# Side-chain swaps in an antibody Fv against a HicB-like antitoxin

## Sequences and binding site

Target, a HicB-like antitoxin domain-containing protein: MRFKVVIIYDPEYDGYVVDVPELVGCMSQGKTIDEALENIKDAIRGWIEVEKKHGRFDIFEEKEVFLGEVTV

Starting antibody Fv, heavy and light variable domains: VH: EVQLVQSGAEVKKPGESLKISCKGSGYDFPDYSIGWVRQMPGKGLEWMGMILLFANIIRYSPSFQGQVTISADKSITTAYLQWSSLKASDTAMYYCARLERYRKTLYYDPWGQGTLVTVSS VL: DIVMTQTPLSSPVTLGQPASISCRSSQSLLHLNGNTYLSWLQQRPGQPPRLLIYKVSNRFSGVPDRFSGSGAGTDFTLKISRVEAEDVGVYYCMQLSLTPYTFGGGTKVEIK

Predicted complex (target, then binder):
């Protein structure tokens, strides 16, 4: 399964924070991008296990998401 | 009955350490997240961060990063908030709350009763 | 960080009269998944916060129907249709659409 993540550098923390828009409330942080990404993988795996345990397994639709840039 | 019961009030001096607790009961504690919220005297609410118990992942509010440690012991269904060296500005009420995420909801319920921490010289 | 601004700061109300509390966010609370994670909390004197409303307009279990929430985007409202003595306290909006989660400054409801 693949999940979209949003990774933001936080200058106050001096590190990276990660959220999973498809799994609201699923998040992580880390001092490096690699650390933050490993942590979000663990968070997602744990999330899915809880959903399966309770018979709440949903088929997640992949939505096309685009990042665009315009000059004004 | 789903409950969060916090440890009792604390009176401390600057420089002392402290660990306060939040014990969950009546639900599958490891399946949820526990958030911590500060309320300074006469002030509003501030989100400090949370622990995702199902994955042992901690997320701090940037303002509290490095100021506190969030942890848990799932074997006794307890989350913790900890200071290594208290300051007078840490005087506040501290709440824990459970994050519900079922069916794409997102809200905090229930809330613990609060732990008053007083730090004075 | 999303700044949440509540008005009024204080709302003295005659028993049985309505109260209306506004909450504005510094940016849209519309999540990429199409939901808006705006909650309303009640804090009675000497008590912990209590959830009233989640996802803008959904009343939490056990909350009287005199409480209602509305709004979208950056503008949200909590209404109490007929204020009762037990409604005295401070009301907070809270957004959970983007971390860090943030609260409004609070609105004190009191009986005049």
């Amino acid at each position: 399964m693949r999940f979209k993540v949003v990774i933001i550098y936080d200058p106050e923390y001096d590190g990276y924070v990660v959220d999973v828009p498809e799994l609201v409330g699923c998040m992580s942080q880390g001092k490096t991008i690699d650390e933050a990404l490993e942590n979000i993988k663990d968070a997602i795996r744990g999330w899915i296990e809880v959903e399966k345990k309770h018979g709440r397994f949903d088929i997640f639709e992949e939505k096309e998401v685009f990042l665009g840039e315009v000059t004004v | 009955e789903v409950q969060l019961v916090q440890s009792g009030a604390e009176v401390k001096k600057p420089g002392e350490s402290l660990k306060i607790s939040c014990k969950g009961s009546g639900y599958d504690f490891p399946d949820y997240s526990i958030g911590w919220v500060r309320q300074m005297p006469g002030k509003g609410l501030e989100w400090m961060g949370m622990i995702l118990l199902f994955a042992n992942i901690i997320r701090y509010s940037p303002s509290f990063q490095g100021q506190v440690t969030i942890s848990a012991d799932k074997s006794i269904t307890t989350a913790y908030l900890q200071w290594s060296s208290l300051k007078a500005s840490d005087t506040a009420m501290y709440y824990c709350a459970r994050l519900e995420r079922y069916r794409k909801t997102l809200y905090y319920d229930p809330w613990g009763q609060g732990t008053l921490v007083t730090v004075s010289s | 960080d999303i700044v949440m601004t509540q008005t009024p700061l204080s709302s003295p109300v005659t028993l049985g009269q309505p109260a209306s509390i506004s909450c504005r966010s510094s940016q849209s609370l519309l999540h990429l998944n199409g939901n808006t994670y705006l909650s309303w909390l009640q804090q009675r004197p000497g008590q912990p916060p209590r959830l009233l409303i989640y996802k803008v307009s959904n009343r939490f279990s056990g909350v009287p129907d005199r409480f209602s929430g509305s709004g979208a985007g950056t503008d949200f409202t909590l209404k109490i249709s007929r204020v009762e003595a037990e409604d005295v306290g401070v009301y907070y909006c809270m957004q959970l659409s983007l971390t860090p989660y943030t609260f409004g400054g609070g609105t004190k409801v009191e009986i005049k």

The site spanned a helical face of the target from Asn39 to His54, a strand surface carrying Val17, Asp19, Met27, Ser28 and Gln29, and nearby loops, including one from Pro21 to Cys26. Among the antibody's binding loops (CDRs), heavy CDR1 met the end of the helix, and heavy CDR2 lay across both helix and strands. Heavy CDR3 reached target Trp47, Arg56 and Val24, while the light chain covered target Asp19, Pro21, Val24 and Met27.

Antibody residues are labeled heavy or light and numbered sequentially along each chain. All structures and binding effects were computed, and none has been checked by experiment.

## The target's strands, helix and Pro21 loop

The first variant combined heavy Arg59 to Phe in CDR2 with heavy Arg101 to Thr in CDR3, and it ranked higher than the starting design. Heavy Arg59 had rested against target Val17, Met27 and Gln29 and formed a salt bridge with Asp19. Phe kept that packing and added target Ser28. The salt bridge disappeared, but light His31 gained a hydrogen bond to target Asp19. Heavy Thr101 lay against target Trp47, as Arg had. An uncharged residue may have suited the hydrophobic Val17 and Met27 surface better, although this variant could not separate the swaps. Both were carried forward.

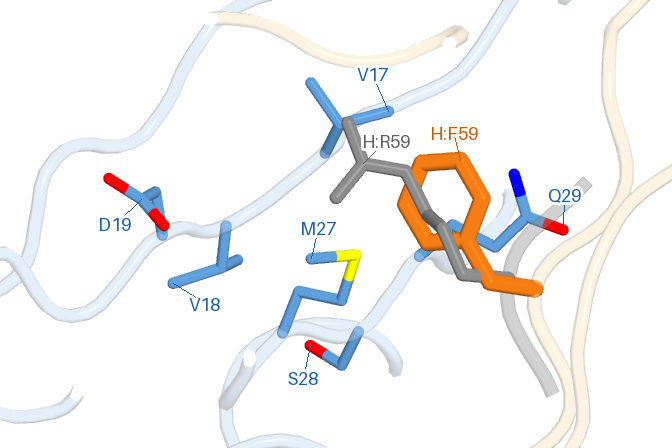
Heavy Arg59 to Phe, with the old side chain in gray, the new one in orange, and target residues including Val17, Asp19, Met27 and Gln29 in blue. In every panel, a dashed line is a polar contact in that particular model; the text follows the consensus of the predictions, so the two can differ.

With heavy Asp31 to Leu in CDR1 and heavy Lys104 to Leu in CDR3, predicted binding was far weaker than for the best design so far. Heavy Asp31 had made a salt bridge with target Lys53 and a hydrogen bond to His54, whereas heavy Lys104 only grazed target Glu22 and Val24. Leucine can make neither polar bond, which made position 31 the likelier cause. However, the swaps came together, and the complex could not be modeled reliably.

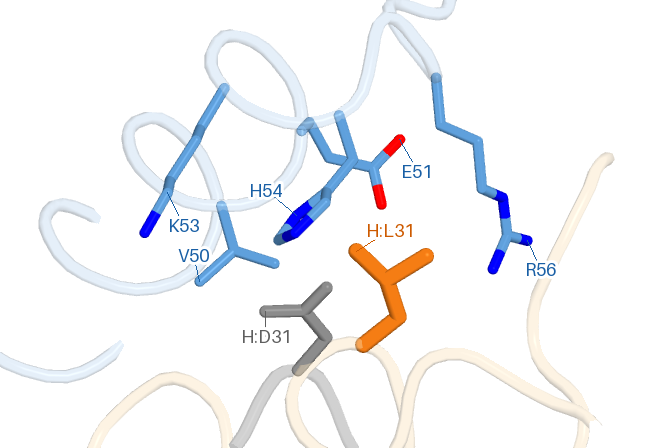
Heavy Asp31 to Leu beside target Val50, Lys53 and His54.

Light Leu32 to Ile, in CDR1, left the ranking essentially unchanged and was not kept. Both isomers sat against target Pro21, suggesting that this hydrophobic contact tolerated a shift in side-chain branching.

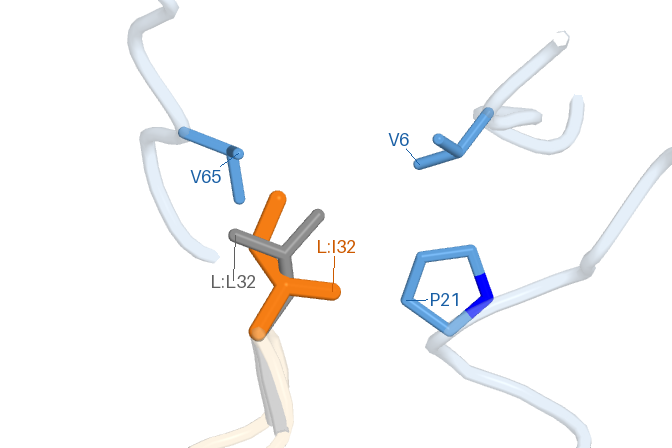
Light Leu32 to Ile with target Val6, Pro21 and Val65.

Heavy Asp31 to Glu strengthened predicted binding and was carried forward. Glu preserved the salt bridge to target Lys53, the hydrogen bond to His54 and the contact with Val50, while its packing moved from Lys53 to His54. The extra methylene may have let the carboxylate reach its partners more comfortably. The gain came even though heavy Phe54 lost contact with target Val50.

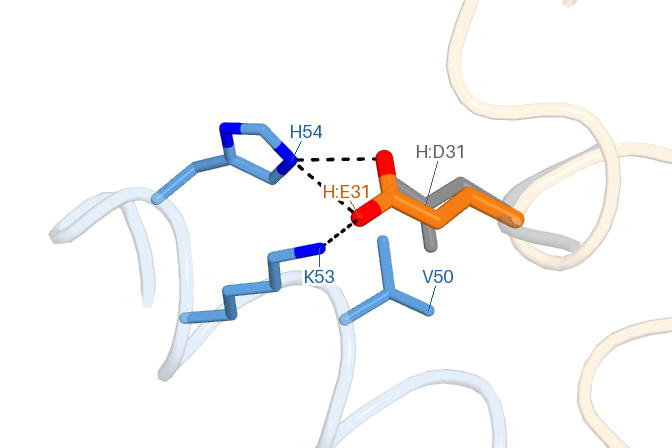
Heavy Asp31 to Glu next to target Val50, Lys53 and His54.

## The antibody loops around target Met27

The variant carrying light Pro100 to Ser, in CDR3, ranked far lower than the best design so far. Proline had only brushed target Asp10, and serine made no consistent contact. Although new contacts appeared elsewhere, heavy Met50, Ile57 and Phe59 lost their packing against target Met27, Ala43 and Val17, respectively. Proline restricts the backbone, so it probably held a loop shape that helped seat the neighboring heavy chain.

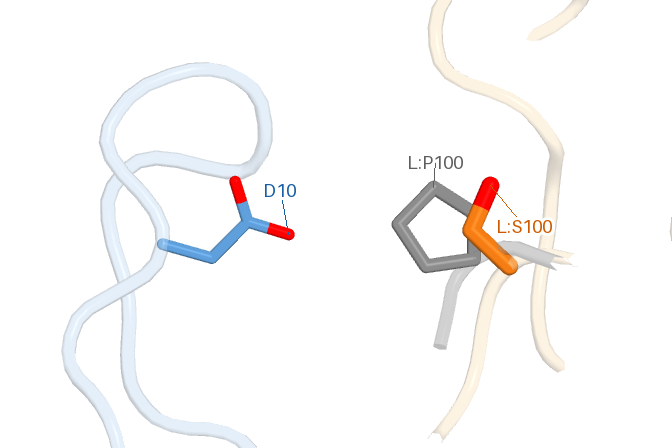
Light Pro100 to Ser near target Asp10.

At the adjacent position, light Thr99 to Leu made predicted binding much weaker. Either residue contacted target Met27, but the heavy-chain contacts rearranged. Despite some gains, heavy Phe59 left target Val17, heavy Pro62 left target Tyr13, and heavy Tyr60 lost its backbone hydrogen bond to target Gln29. The larger leucine may have pushed this stretch of the heavy chain out of position.

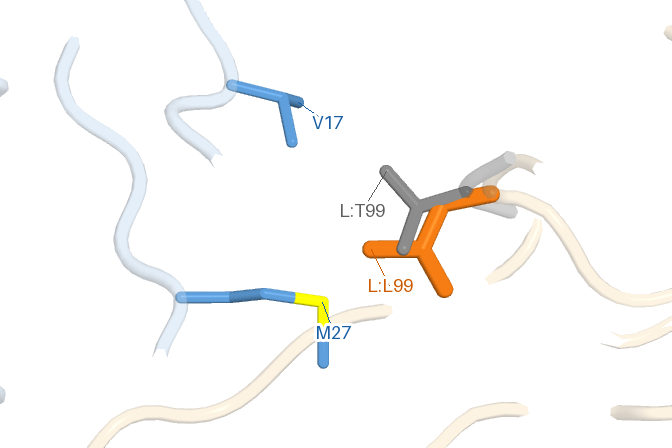
Light Thr99 to Leu with target Val17 and Met27.

Heavy Leu52 to Val, in CDR2, ranked far lower. Leucine had packed against target Met27, and the valine variant gave no dependable binding geometry to compare. Valine is shorter and branches next to the backbone, so it may have fitted this part of the loop poorly despite being similarly hydrophobic.

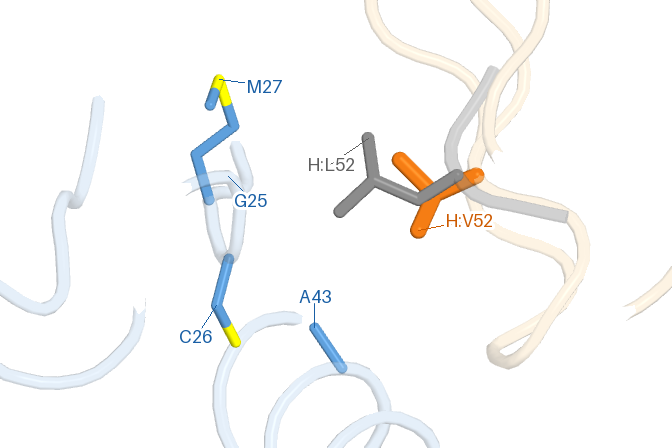
Heavy Leu52 to Val among target Gly25, Cys26, Met27 and Ala43.

Predicted binding weakened with heavy Leu99 to Ile, in CDR3. Leucine had made only glancing contact with target Gly25, and isoleucine had no stable partner on the target. Heavy Leu52 and light Tyr101 both lost contact with target Met27, suggesting that heavy Leu99 helped position the residues around that methionine.

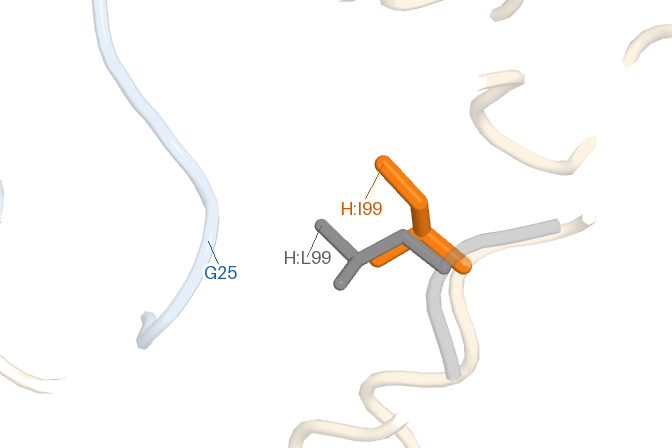
Heavy Leu99 to Ile near target Gly25.

## Heavy CDR2 and the rim of the site

Reverting heavy Phe59 to Arg lowered the ranking. Arginine still lay against target Val17, Met27 and Gln29, but it missed Ser28 and formed no salt bridge with Asp19. Heavy Gln65 regained a hydrogen bond to target Gln29, while light His31 lost its bond to target Asp19. Because heavy Thr101 stayed in place, this variant isolated position 59 and supported a real contribution from that swap to the earlier predicted gain.

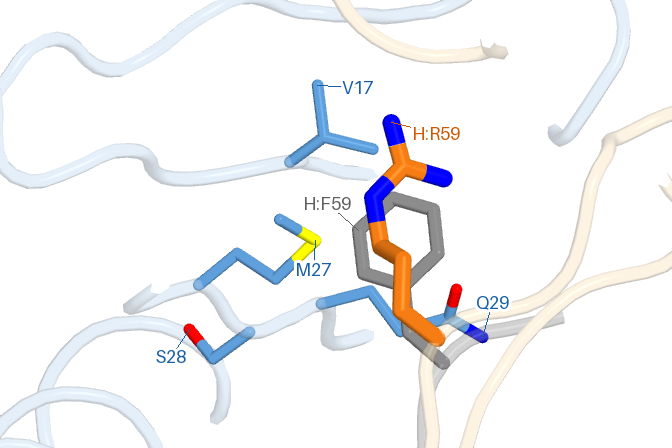
Heavy Phe59 to Arg over target Val17, Met27, Ser28 and Gln29.

Heavy Ile57 to Tyr, also in CDR2, gave far weaker predicted binding. Isoleucine had bridged strand and helix by touching target Ser28, Asn39 and Ala43. Tyrosine kept Ser28 and Asn39 and added packing and a backbone hydrogen bond at target Gln29, but it lost Ala43. The new bond apparently did not compensate for putting a bulky ring where a compact aliphatic group had fitted.

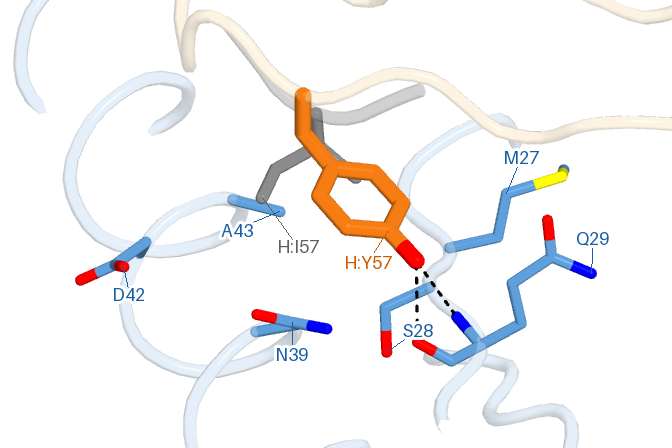
Heavy Ile57 to Tyr with target Ser28, Gln29, Asn39 and Ala43.

Light Leu98 to Ile, in CDR3, ranked about level with the best design so far and was not adopted. Leucine had skimmed target Ile8, and isoleucine made no lasting contact, consistent with a peripheral position.

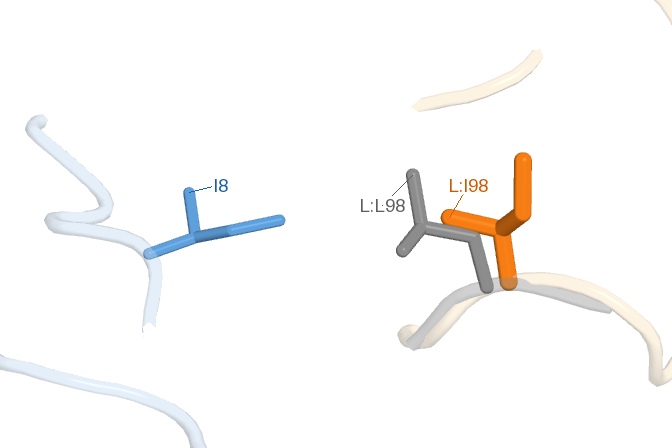
Light Leu98 to Ile near target Ile8.

Heavy Phe59 to Gly left predicted binding about the same, and Phe was retained. Removing the ring reduced its packing across the strands to faint contact with target Met27 and Gln29. Elsewhere, light Leu98 settled against target Ile8, and light Tyr101 left target Met27. The contacts did not explain why so much packing was dispensable. Since Gly matched Phe while Arg ranked lower, the benefit at this position probably came more from removing arginine than from adding a ring.

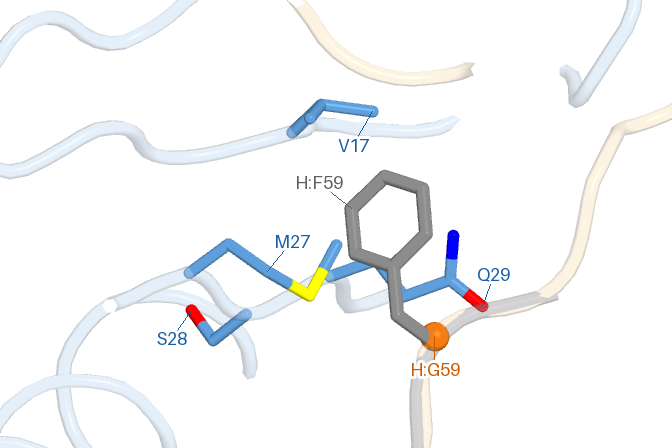
Heavy Phe59 to Gly over target Val17, Met27, Ser28 and Gln29.

A variant pairing heavy Phe59 to Arg with heavy Lys104 to Tyr ranked far lower. Here arginine formed a salt bridge with target Asp19 and a hydrogen bond to the Val18 backbone, while light His31 again lost its bond to Asp19. Tyrosine removed a positive charge near target Lys63 but made only marginal contact with Glu22, Val24 and Lys63. The drop exceeded that for Arg alone, suggesting an added cost from heavy Tyr104 that its contacts did not account for.

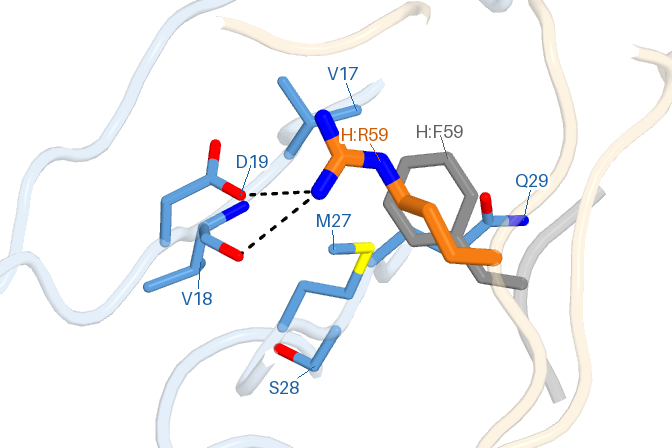
Heavy Phe59 to Arg with target Val17, Val18, Asp19, Met27 and Gln29.

Heavy Leu52 to Gly and heavy Ile58 to Met, both in CDR2, together weakened predicted binding. Glycine gave up the contact with target Met27, while heavy position 58 remained at the fringe of target Gln29. Lost packing was a plausible cause, though neither swap was tested alone. The penalty was smaller than with valine at heavy position 52, so shape may have mattered there as well as length.

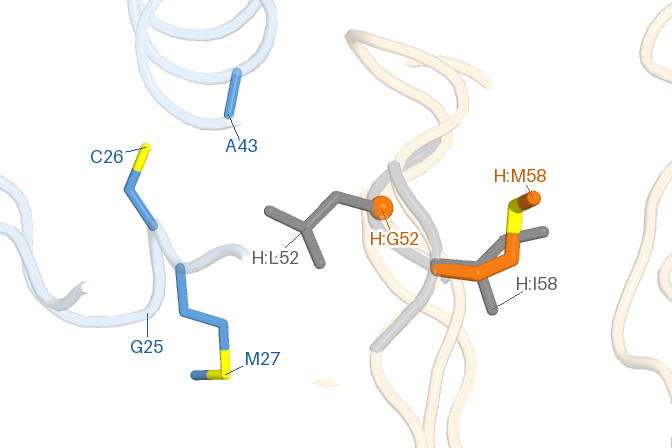
Heavy Leu52 to Gly and heavy Ile58 to Met with target Gly25, Cys26, Met27 and Ala43.

## The helical face and the Met27 patch

Combining heavy Glu31 to Arg with heavy Phe54 to His sent the ranking far below that of the best design so far. Heavy Glu31 had paired with target Lys53, and heavy Phe54, in CDR2, had covered target Gly46 and Trp47. No trustworthy arrangement of the new complex emerged. Arginine would bring a like charge toward the lysine, and histidine would put a more polar ring on a hydrophobic patch, so either or both could have been responsible.

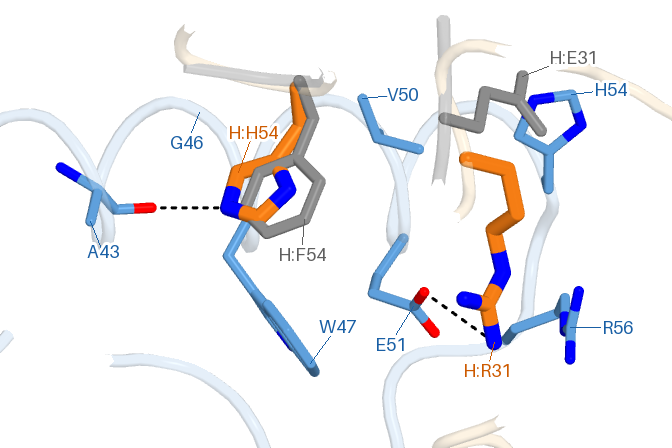
Heavy Glu31 to Arg and heavy Phe54 to His with target Gly46, Trp47, Val50 and His54.

Heavy Met50 to Leu, in CDR2, ranked higher and was carried forward. Both residues lay against target Met27, and no other contact changed, so the contacts alone did not explain the gain. Leucine is less flexible than methionine and may have offered a better-defined hydrophobic surface.

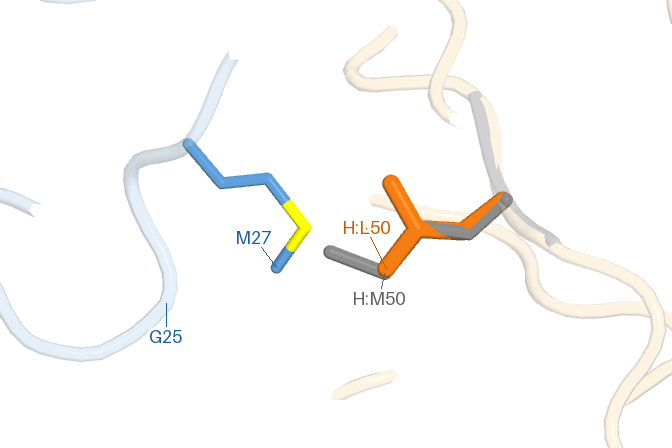
Heavy Met50 to Leu beside target Gly25 and Met27.

With heavy Glu31 to Phe, predicted binding became far weaker. The ring packed against target Val50, Lys53 and His54, but the salt bridge and hydrogen bond were gone. This single swap suggested that packing could not replace the carboxylate, in agreement with the paired variants that had put Leu or Arg here.

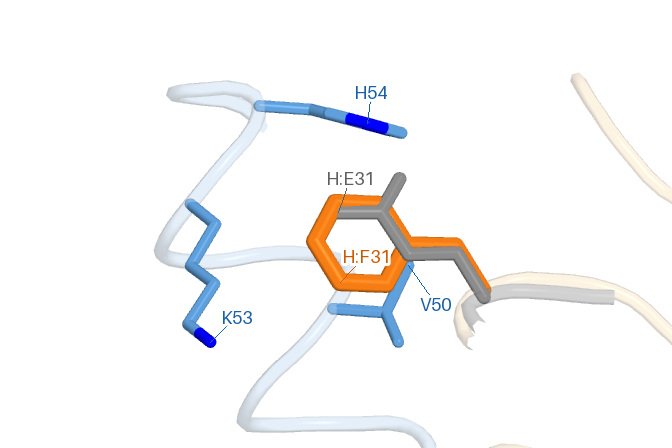
Heavy Glu31 to Phe next to target Val50, Lys53 and His54.

## The whole interface

The best design overall carried heavy Asp31 to Glu, Met50 to Leu, Arg59 to Phe and Arg101 to Thr, with the light chain unchanged. It ranked far higher than the starting design, and its interface was modeled with confidence.

Final design: VH: EVQLVQSGAEVKKPGESLKISCKGSGYDFPEYSIGWVRQMPGKGLEWMGLILLFANIIFYSPSFQGQVTISADKSITTAYLQWSSLKASDTAMYYCARLETYRKTLYYDPWGQGTLVTVSS VL: DIVMTQTPLSSPVTLGQPASISCRSSQSLLHLNGNTYLSWLQQRPGQPPRLLIYKVSNRFSGVPDRFSGSGAGTDFTLKISRVEAEDVGVYYCMQLSLTPYTFGGGTKVEIK

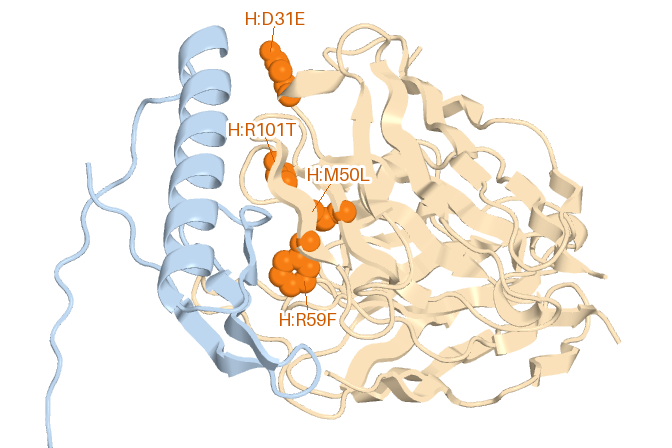
The final complex, with the target in pale blue, the antibody in pale orange, and side chains that differ from the start as orange spheres.

Along the target helix, the predictions favored an acidic residue at heavy position 31, preferably Glu, to engage target Lys53 and His54. Compact, aliphatic heavy Ile57 suited the junction of helix and strand. Heavy Phe54 and Thr101 covered target Trp47, although neither position was tested alone.

Around target Met27, the predictions favored closely fitted side chains: Leu at heavy positions 50 and 52 and the small Thr at light position 99. Light Pro100 and heavy Leu99 appeared to support this patch while making little contact themselves. Heavy position 59 accepted uncharged Phe or Gly, and light positions 32 and 98 accepted either Leu or Ile.

The predictions argued against hydrophobic or positive residues at heavy 31, Arg at heavy 59, and added bulk at heavy 57 or light 99. They also disfavored shortening heavy Leu52, altering the branching of heavy Leu99, or giving up the rigidity of light Pro100.